# Supplementary Note: CDR2 Swaps in a Nanobody Against Spore Protein SP21

The target is spore protein SP21 from Pelotomaculum, shown here as a sequence that may be one domain of it.

Target sequence: MNSDPTILAEESHSYPLMSGWPYSTSAMPGPWFGQNPVGAIIPKVDIIETDSSVIYIFDLAGADSSKIELEISASEISIKAPVATPDNKHLNDRYIYQERPKGTYARLLAPPANVNLDEVKADFKDGILKVNFPKLSRRS

Starting nanobody, numbered sequentially along the chain shown: EVQLVESGGGLVQTGDSLRLSCAASGSLDGDYSMAWFRQAPGKQRELVARVYNDFLTQYADFAKVRFTISRDTAKQTVYLQMSSLRPEDTAVYYCAVRIDGVEYWGQGTQVTVSS

Here is the predicted structure of the unmutated complex.
């Protein structure tokens, strides 16, 4: 049983530390934004609280599902996911117009406070990554 | 029923590397996690690292830099690559599988790091 979630990290690709992100009181959903590295695509995130869970919902449209990397610790969430390259069945194909970003989705975030990190689950479907953080059991 | 067999433990010196393996026998259908825990003498068992499906990994803060978890789904085997070992890493290391709310545990493998 996890007693207290804490988040302590600061690096060139990380956000200031805090003792678990207090998802109910922040004017911004946490201080986890950093500079976008050259070639990195920062996935958008929605964060939902349910009766039993906190759910992070990431937009990874076009990501190659076989290459998604999601790492979670008490102090951070790290996401990396390369954008899938279109299937090129004709060797002389070339882009005429290209607006979709190339590269890799990448983002560092703080996990929410008061969750059971031993029970985190994740699912990727239809370009959406959902990360489910079950809340800690109440003491009473 | 799932049975787990750990291997790879032993006595090593500070700074050495070790690779632990844990193979699951029996069917693992659906979504499941595989994990490594450790328990030093007189201390509570603690998570080292966990992998869920093919892309979610979790690490305890002490393991984040020095340890790497991976799995081979076809062999139903999870690995823990430990580097830069320290005497405080001395513990019994346990493999665990969780599926459908049920936990299965291995017998543990001893890792001893001498100074």
């Amino acid at each position: 049983m996890n007693s207290d979630p804490t988040i302590l990290a600061e690096e060139s690709h990380s956000y200031p530390l805090m003792s678990g992100w207090p998802y109910s009181t922040s004017a911004m959903p946490g201080p986890w934004f950093g500079q976008n590295p050259v070639g990195a695509i920062i996935p958008k995130v929605d964060i939902i609280e349910t009766d039993s869970s906190v759910i992070y919902i990431f937009d990874l449209a076009g990501a190659d599902s076989s290459k998604i990397e999601l790492e979670i610790s008490a102090s951070e969430i790290s996401i990396k996911a390369p954008v899938a390259t279109p299937d090129n069945k004709h060797l002389n194909d070339r882009y005429i117009y290209q607006e979709r970003p190339k590269g890799t989705y990448a983002r560092l975030l703080a996990p929410p406070a008061n969750v059971n990190l031993d029970e985190v689950k994740a699912d990727f479907k239809d370009g959406i990554l959902k990360v489910n953080f079950p809340k800690l059991s109440r003491r009473s | 029923e799932v049975q787990l067999v750990e291997s790879g433990g032993g006595l090593v010196q500070t700074g050495d590397s070790l690779r632990l393996s844990c193979a699951a026998s029996g069917s693992l259908d659906g979504d499941y996690s595989m994990a490594w825990f450790r328990q030093a003498p007189g201390k509570q068992r603690e998570l080292v690292a966990r992998v869920y499906n093919d892309f979610l990994t979790q690490y305890a803060d002490f393991a984040k830099v020095r340890f790497t978890i991976s799995r081979d789904t076809a062999k139903q085997t999870v690995y823990l690559q430990m580097s830069s070992l320290r005497p405080e890493d001395t513990a019994v290391y346990y493999c665990a599988v969780r599926i459908d709310g049920v936990e299965y545990w291995g017998q543990g493998t001893q890792v001893t790091v001498s100074s």

All structures and outcomes below were computed; none was measured in a laboratory.

## Phe55Trp

Each round tested a swap on the parent sequence, meaning the best design so far; here that was the starting nanobody. Phe55 sits in CDR2, where its ring packed against the target's Ile68, Ala122, Asp123, Phe124 and Leu129, while its backbone hydrogen-bonded to the backbone of Leu70. The swap to Trp left predicted binding essentially unchanged, and the parent sequence was kept. Trp55 held the backbone bond and still packed on Ile68, Ala122 and Leu129, adding Leu70 but losing Asp123 and Phe124. One large aromatic ring probably stood in for another on this mostly greasy patch.

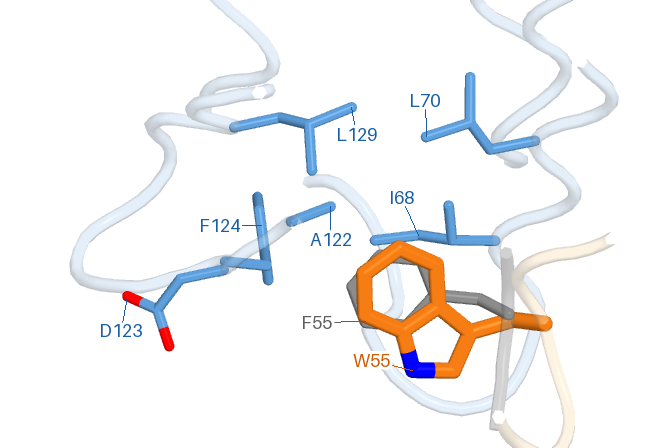
Close-up of Phe55Trp, with the old side chain in gray, the new one in orange and the target's Ile68, Leu70, Ala122, Asp123, Phe124 and Leu129 in blue. Here and below, any dashes link polar atoms that lie close in one sampled model; the description keeps to bonds found in a majority of the models.

## Gln58Trp

Gln58 lies further along CDR2. Its side chain hydrogen-bonded to the backbone of the target's Leu117 and packed on Val120. Replacing it with Trp was strongly disfavored by the calculation, so the parent sequence stayed as it was. The model could not settle on a reliable placement for the variant, which leaves no contacts to interpret. Trp is much bulkier than Gln, and crowding is a reasonable suspicion, though not one this round can confirm.

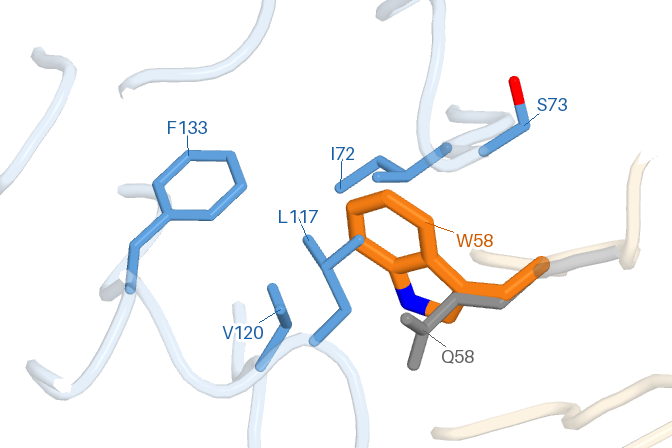
Close-up of Gln58Trp, with the variant laid onto the earlier design's pose near the target's Ile72, Ser73, Leu117, Val120 and Phe133.

## Asp54His

Asp54, also in CDR2, made no steady contact with the target. With His in its place, the design was predicted to bind better, and His54 was carried forward into the parent sequence. The new side chain made no steady contact either, so the contacts do not explain the gain. One possibility is that removing a negative charge helped, since the target surface nearby carries several acidic residues.

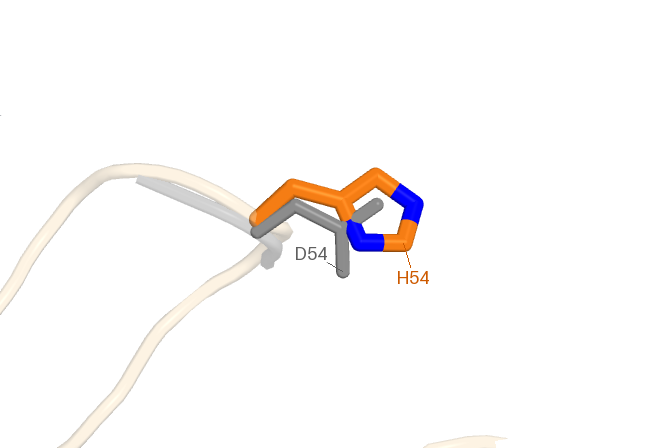
Close-up of Asp54His, where no target residue is close enough to be drawn.

## Tyr59Asp

Tyr59 sits near the end of CDR2. Its ring packed on the target's Glu71, and its backbone hydrogen-bonded to the backbone of Ile72. The swap to Asp was predicted to diminish binding severely and was dropped. The backbone bond to Ile72 survived, and elsewhere the binder's Arg50 even gained a salt bridge with the target's Asp118. At position 59 itself, however, a negative charge now lay close to negatively charged Glu71, and this repulsion is the likeliest reason for the loss.

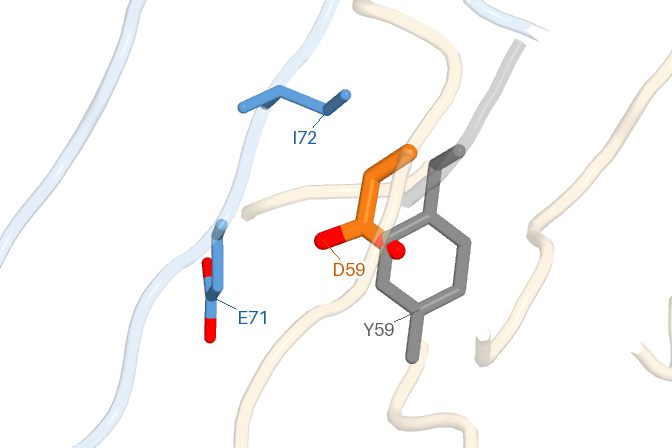
Close-up of Tyr59Asp, with the target's Glu71 and Ile72.

## Gln58Trp, Tried Again

This swap returned on the parent sequence that now contained His54. Gln58 packed on the target's Ile72, and its side chain hydrogen-bonded to the backbone of Leu117. With Trp, the variant was again far less likely to bind, by the model, and the parent sequence stood. This time a pose was available: Trp58 packed on Ile72 and Leu117 but no longer made the hydrogen bond. Since it still had greasy contacts, the size of the side chain may be the problem.

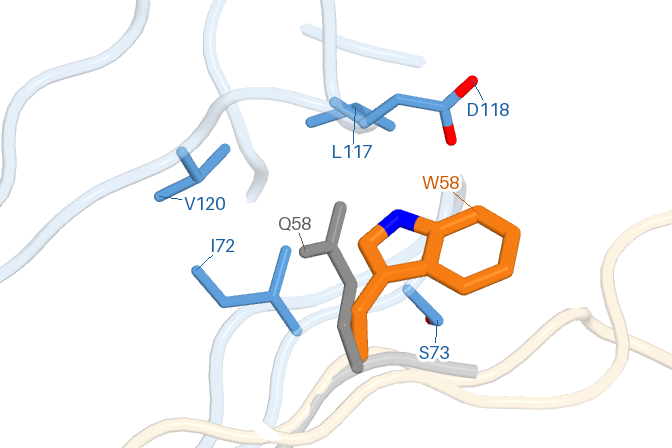
Close-up of Gln58Trp on the His54 background, with the target's Ile72, Ser73, Leu117, Asp118 and Val120.

## Thr57Leu

Thr57, in the middle of the CDR2 stretch that runs beside a target strand, touched the target through its backbone, which hydrogen-bonded to the backbones of Leu70 and Ile72. Predicted binding was reduced by the swap to Leu, which was not kept. Both backbone bonds remained, and the new side chain packed on the target's Glu71. A bulkier, purely greasy side chain beside a charged residue is probably a poor match.

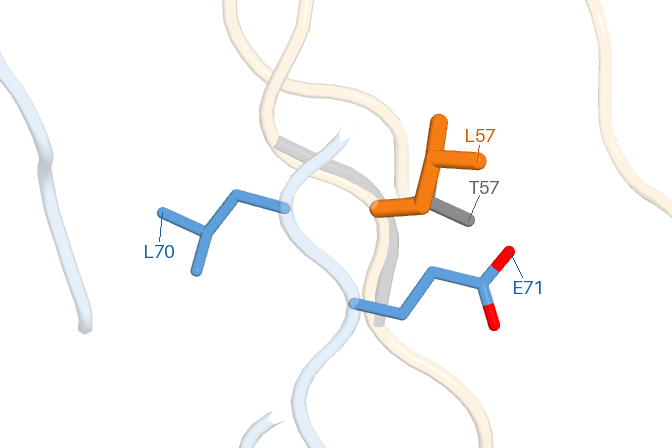
Close-up of Thr57Leu, with the target's Leu70 and Glu71.

## Thr57Ser

The same Thr57, with the same pair of backbone bonds to Leu70 and Ile72, was next exchanged for Ser. This swap was predicted to boost binding by a large margin, and Ser57 joined the parent sequence. The bonds at position 57 were unchanged. The differences appeared at neighboring binder residues: the side chains of Tyr52 and Asp61 gained hydrogen bonds to the backbones of the target's Asp118 and Ser75, and Gln58 gained one to Asp118, while Phe55 lost its packing on Phe124. Ser is smaller than Thr, which may have let the loop settle more closely, but that is only an inference.

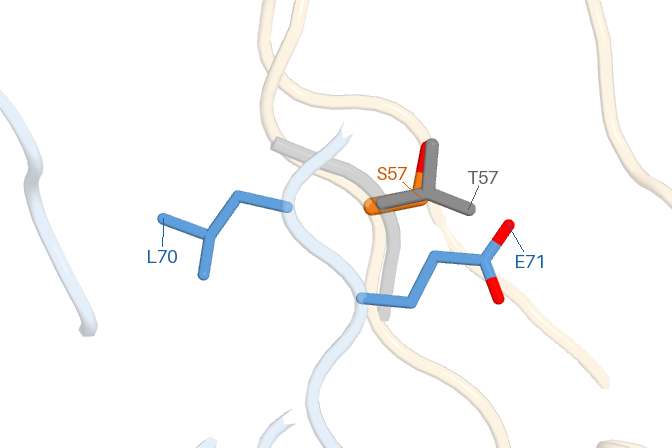
Close-up of Thr57Ser, with the target's Leu70 and Glu71.

## Gln58Leu

In the parent sequence, now with His54 and Ser57, Gln58 packed on the target's Leu117 and hydrogen-bonded to both the Leu117 backbone and Asp118. Exchanging it for Leu was favored by the calculation, and Leu58 was carried forward. Leu58 gave up the hydrogen bonds and packed on Ile72, Leu117 and Asp118. Nearby, Arg50 formed a salt bridge with Asp118, and Tyr52 hydrogen-bonded to the same residue. A mid-sized greasy side chain plausibly suits Ile72 and Leu117 without the bulk of Trp.

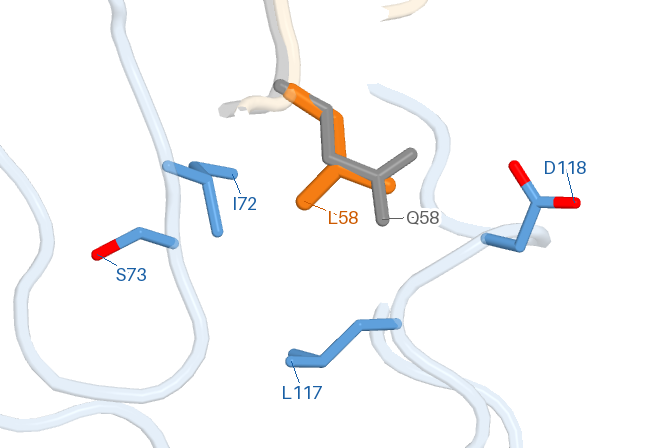
Close-up of Gln58Leu, with the target's Ile72, Ser73, Leu117 and Asp118.

## Ser57Asn

Ser57 kept the two backbone bonds to the target's Leu70 and Ile72. When Asn took its place, the design was predicted to bind worse, and Ser57 was retained. The backbone bonds persisted, but Tyr52 lost its hydrogen bond to the Asp118 side chain and its packing there, and Leu56 no longer packed on Val120. The binder's Glu103 also came close to Asp118, a like charge. Asn is polar, as Ser is, so its larger size is the more likely culprit.

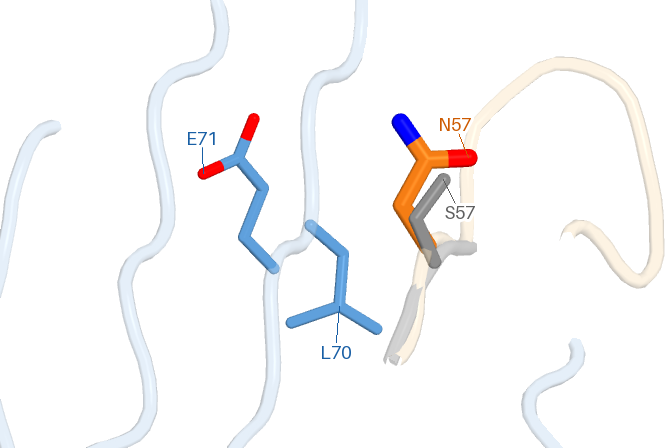
Close-up of Ser57Asn, with the target's Leu70 and Glu71.

## Tyr59Glu

Tyr59 still packed on the target's Glu71 and hydrogen-bonded, backbone to backbone, with Ile72. Installing Glu made the design much less likely to bind, by the model, and the swap was discarded. The binder was placed differently on the target, and Glu59 made no steady contact. Repulsion between Glu59 and Glu71 in the original arrangement could account for this, although the changed pose makes the cause hard to pin down.

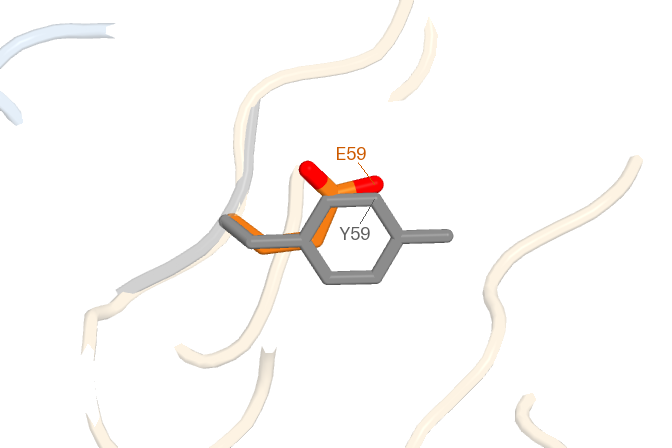
Close-up of Tyr59Glu, with the old binder laid onto the new pose and no target residue close enough to be drawn.

## Arg50His

Arg50 stands at the start of CDR2, where it formed a salt bridge with the target's Asp118. Changing it to His reduced predicted binding sharply, and Arg50 was kept. His50 made no steady contact, and Tyr52 lost its hydrogen bonds to Asp118 and its packing there. New hydrogen bonds from Asn53 to the Ala122 backbone and from Asp61 to the Ala74 backbone did not make up for this. His is shorter than Arg and often uncharged, so it was probably a weak replacement as a partner for Asp118.

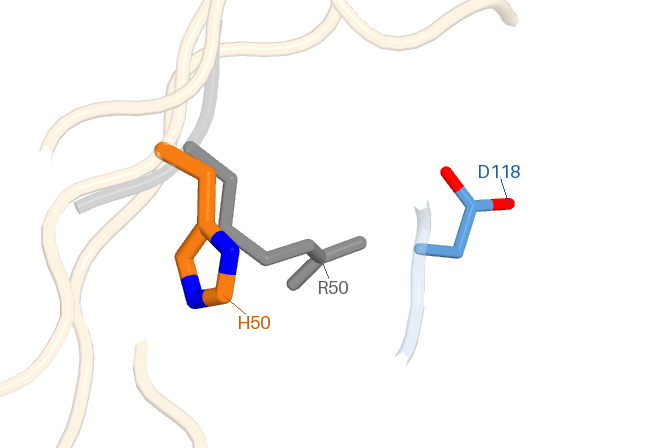
Close-up of Arg50His, with the target's Asp118.

## Phe55Tyr

Phe55 packed on the target's Ile68, Leu70, Ala122, Asp123 and Leu129, and its backbone held the bond to Leu70. With Tyr, predicted binding was about the same, and the parent sequence was kept. Tyr55 preserved the backbone bond and most of the packing, losing only Asp123, and its side chain gained a hydrogen bond to the backbone of Ala122. The ring appears to matter more here than the added hydroxyl.

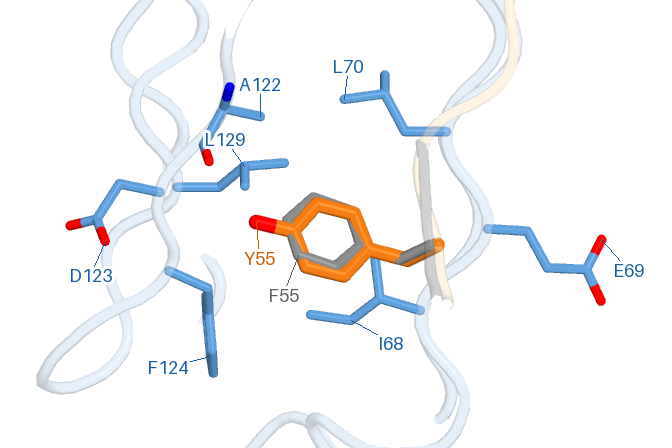
Close-up of Phe55Tyr, with the target's Ile68, Glu69, Leu70, Ala122, Asp123, Phe124 and Leu129.

## Tyr52Met

Tyr52, near the start of CDR2, hydrogen-bonded to both the backbone and the side chain of the target's Asp118 and packed on Asp118 and Val120. The calculation neither favored nor disfavored Met here, and Tyr52 stayed. Met52 packed only on Val120. Asn53 gained a hydrogen bond to the Ala122 backbone, while His54 lost one to the Ser65 backbone. Losing the Asp118 contacts was evidently tolerated, perhaps because Met still covered greasy Val120.

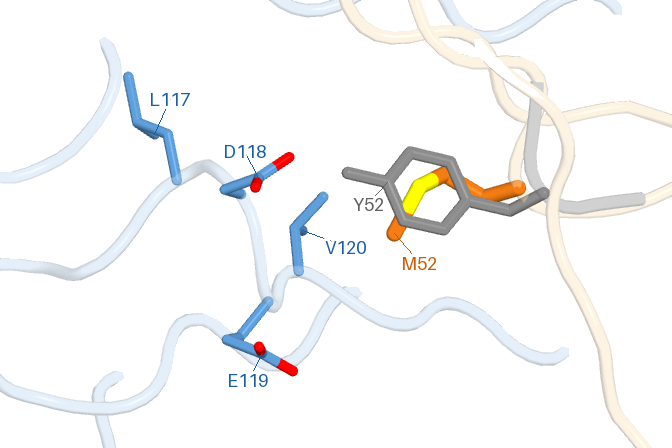
Close-up of Tyr52Met, with the target's Leu117, Asp118, Glu119 and Val120.

## Arg50Glu

Arg50 and its salt bridge with the target's Asp118 were tested again, this time by reversing the charge. The Glu variant was predicted to bind far worse, and Arg50 remained. Glu50 made no steady contact, and both Tyr52 and Leu58 lost contacts with Asp118. A negative side chain would be expected to repel Asp118 where a positive one had attracted it.

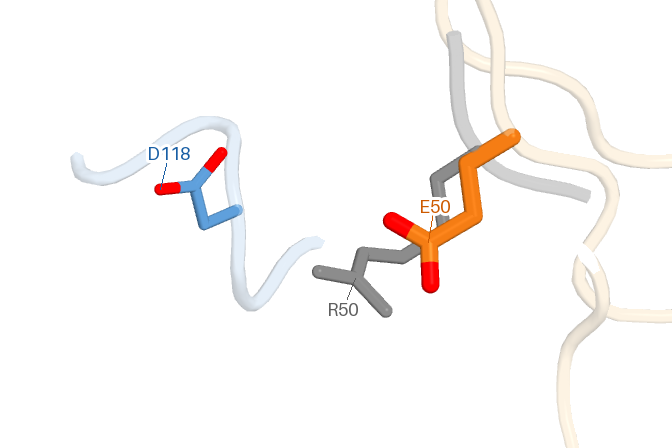
Close-up of Arg50Glu, with the target's Asp118.

## Leu58Glu

Leu58 packed on the target's Ile72, Leu117 and Asp118. Replacing it with Glu was heavily disfavored by the calculation, and Leu58 was kept. No trustworthy pose emerged, so the new contacts are unknown. A charged side chain is a poor expected match for Ile72 and Leu117, and its negative charge would sit badly near Asp118.

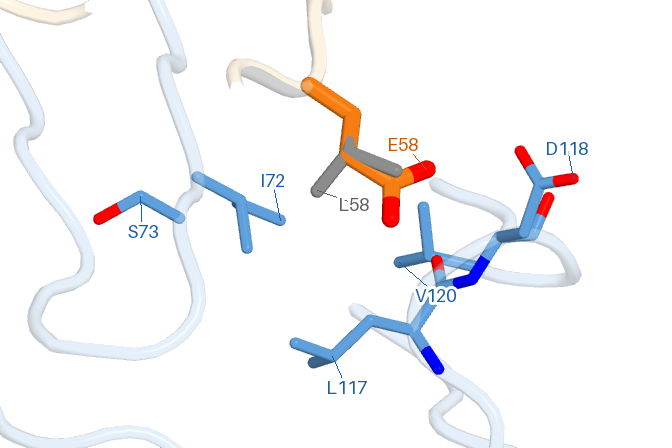
Close-up of Leu58Glu, with the variant laid onto the earlier design's pose near the target's Ile72, Ser73, Leu117, Asp118 and Val120.

## The Final Design

The best design overall carries Asp54His/Thr57Ser/Gln58Leu and is predicted to bind far better than the starting nanobody.

Final sequence: EVQLVESGGGLVQTGDSLRLSCAASGSLDGDYSMAWFRQAPGKQRELVARVYNHFLSLYADFAKVRFTISRDTAKQTVYLQMSSLRPEDTAVYYCAVRIDGVEYWGQGTQVTVSS

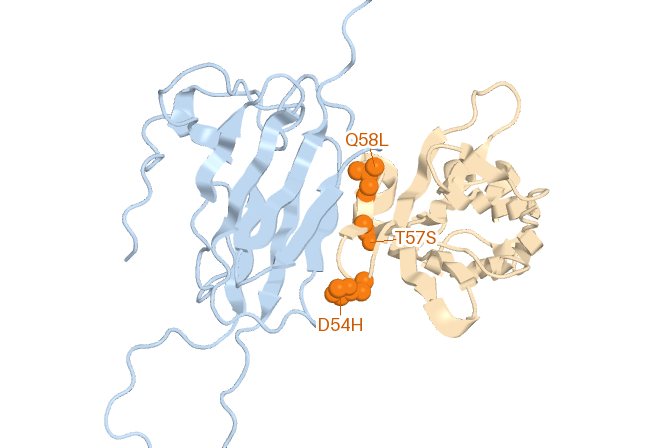
The whole final complex, with the target in pale blue, the binder in pale orange and the side chains that differ from the start as orange spheres.

## What This Target Wants From a Binder

The predictions favor a CDR2 that lies along the target's Leu70 to Ile72 strand, pairing through the backbones of residues 55, 57 and 59, and that also reaches the loop around Asp118.

Position 50 favors Arg, whose positive charge can pair with Asp118; both His and Glu were costly. Position 55 favors a large aromatic ring over the patch formed by Ile68, Leu70, Ala122 and Leu129. Phe, Trp and Tyr were nearly interchangeable, and nothing non-aromatic was tried. Position 57 favors a small side chain: Ser outdid Thr, while Leu and Asn were worse than the residues they replaced. Position 58 favors mid-sized, greasy Leu over Gln, with Trp and Glu both strongly disfavored, although Trp was tried only before Ser57 was in place.

Position 59 favors Tyr over either acid, most likely because Glu71 lies opposite; neutral alternatives remain untested. Position 52 is more forgiving, since Met matched Tyr. His is preferred to Asp at position 54, for reasons the contacts leave open.

The clearest thing to avoid is new negative charge facing Glu71 or Asp118. The next is extra bulk at positions 57 and 58. Keeping the backbone pairing is not enough by itself: several disfavored swaps preserved it. The binder's Lys64 and Arg98 also form modelled salt bridges with acidic target residues, but neither was varied, so their importance is unknown.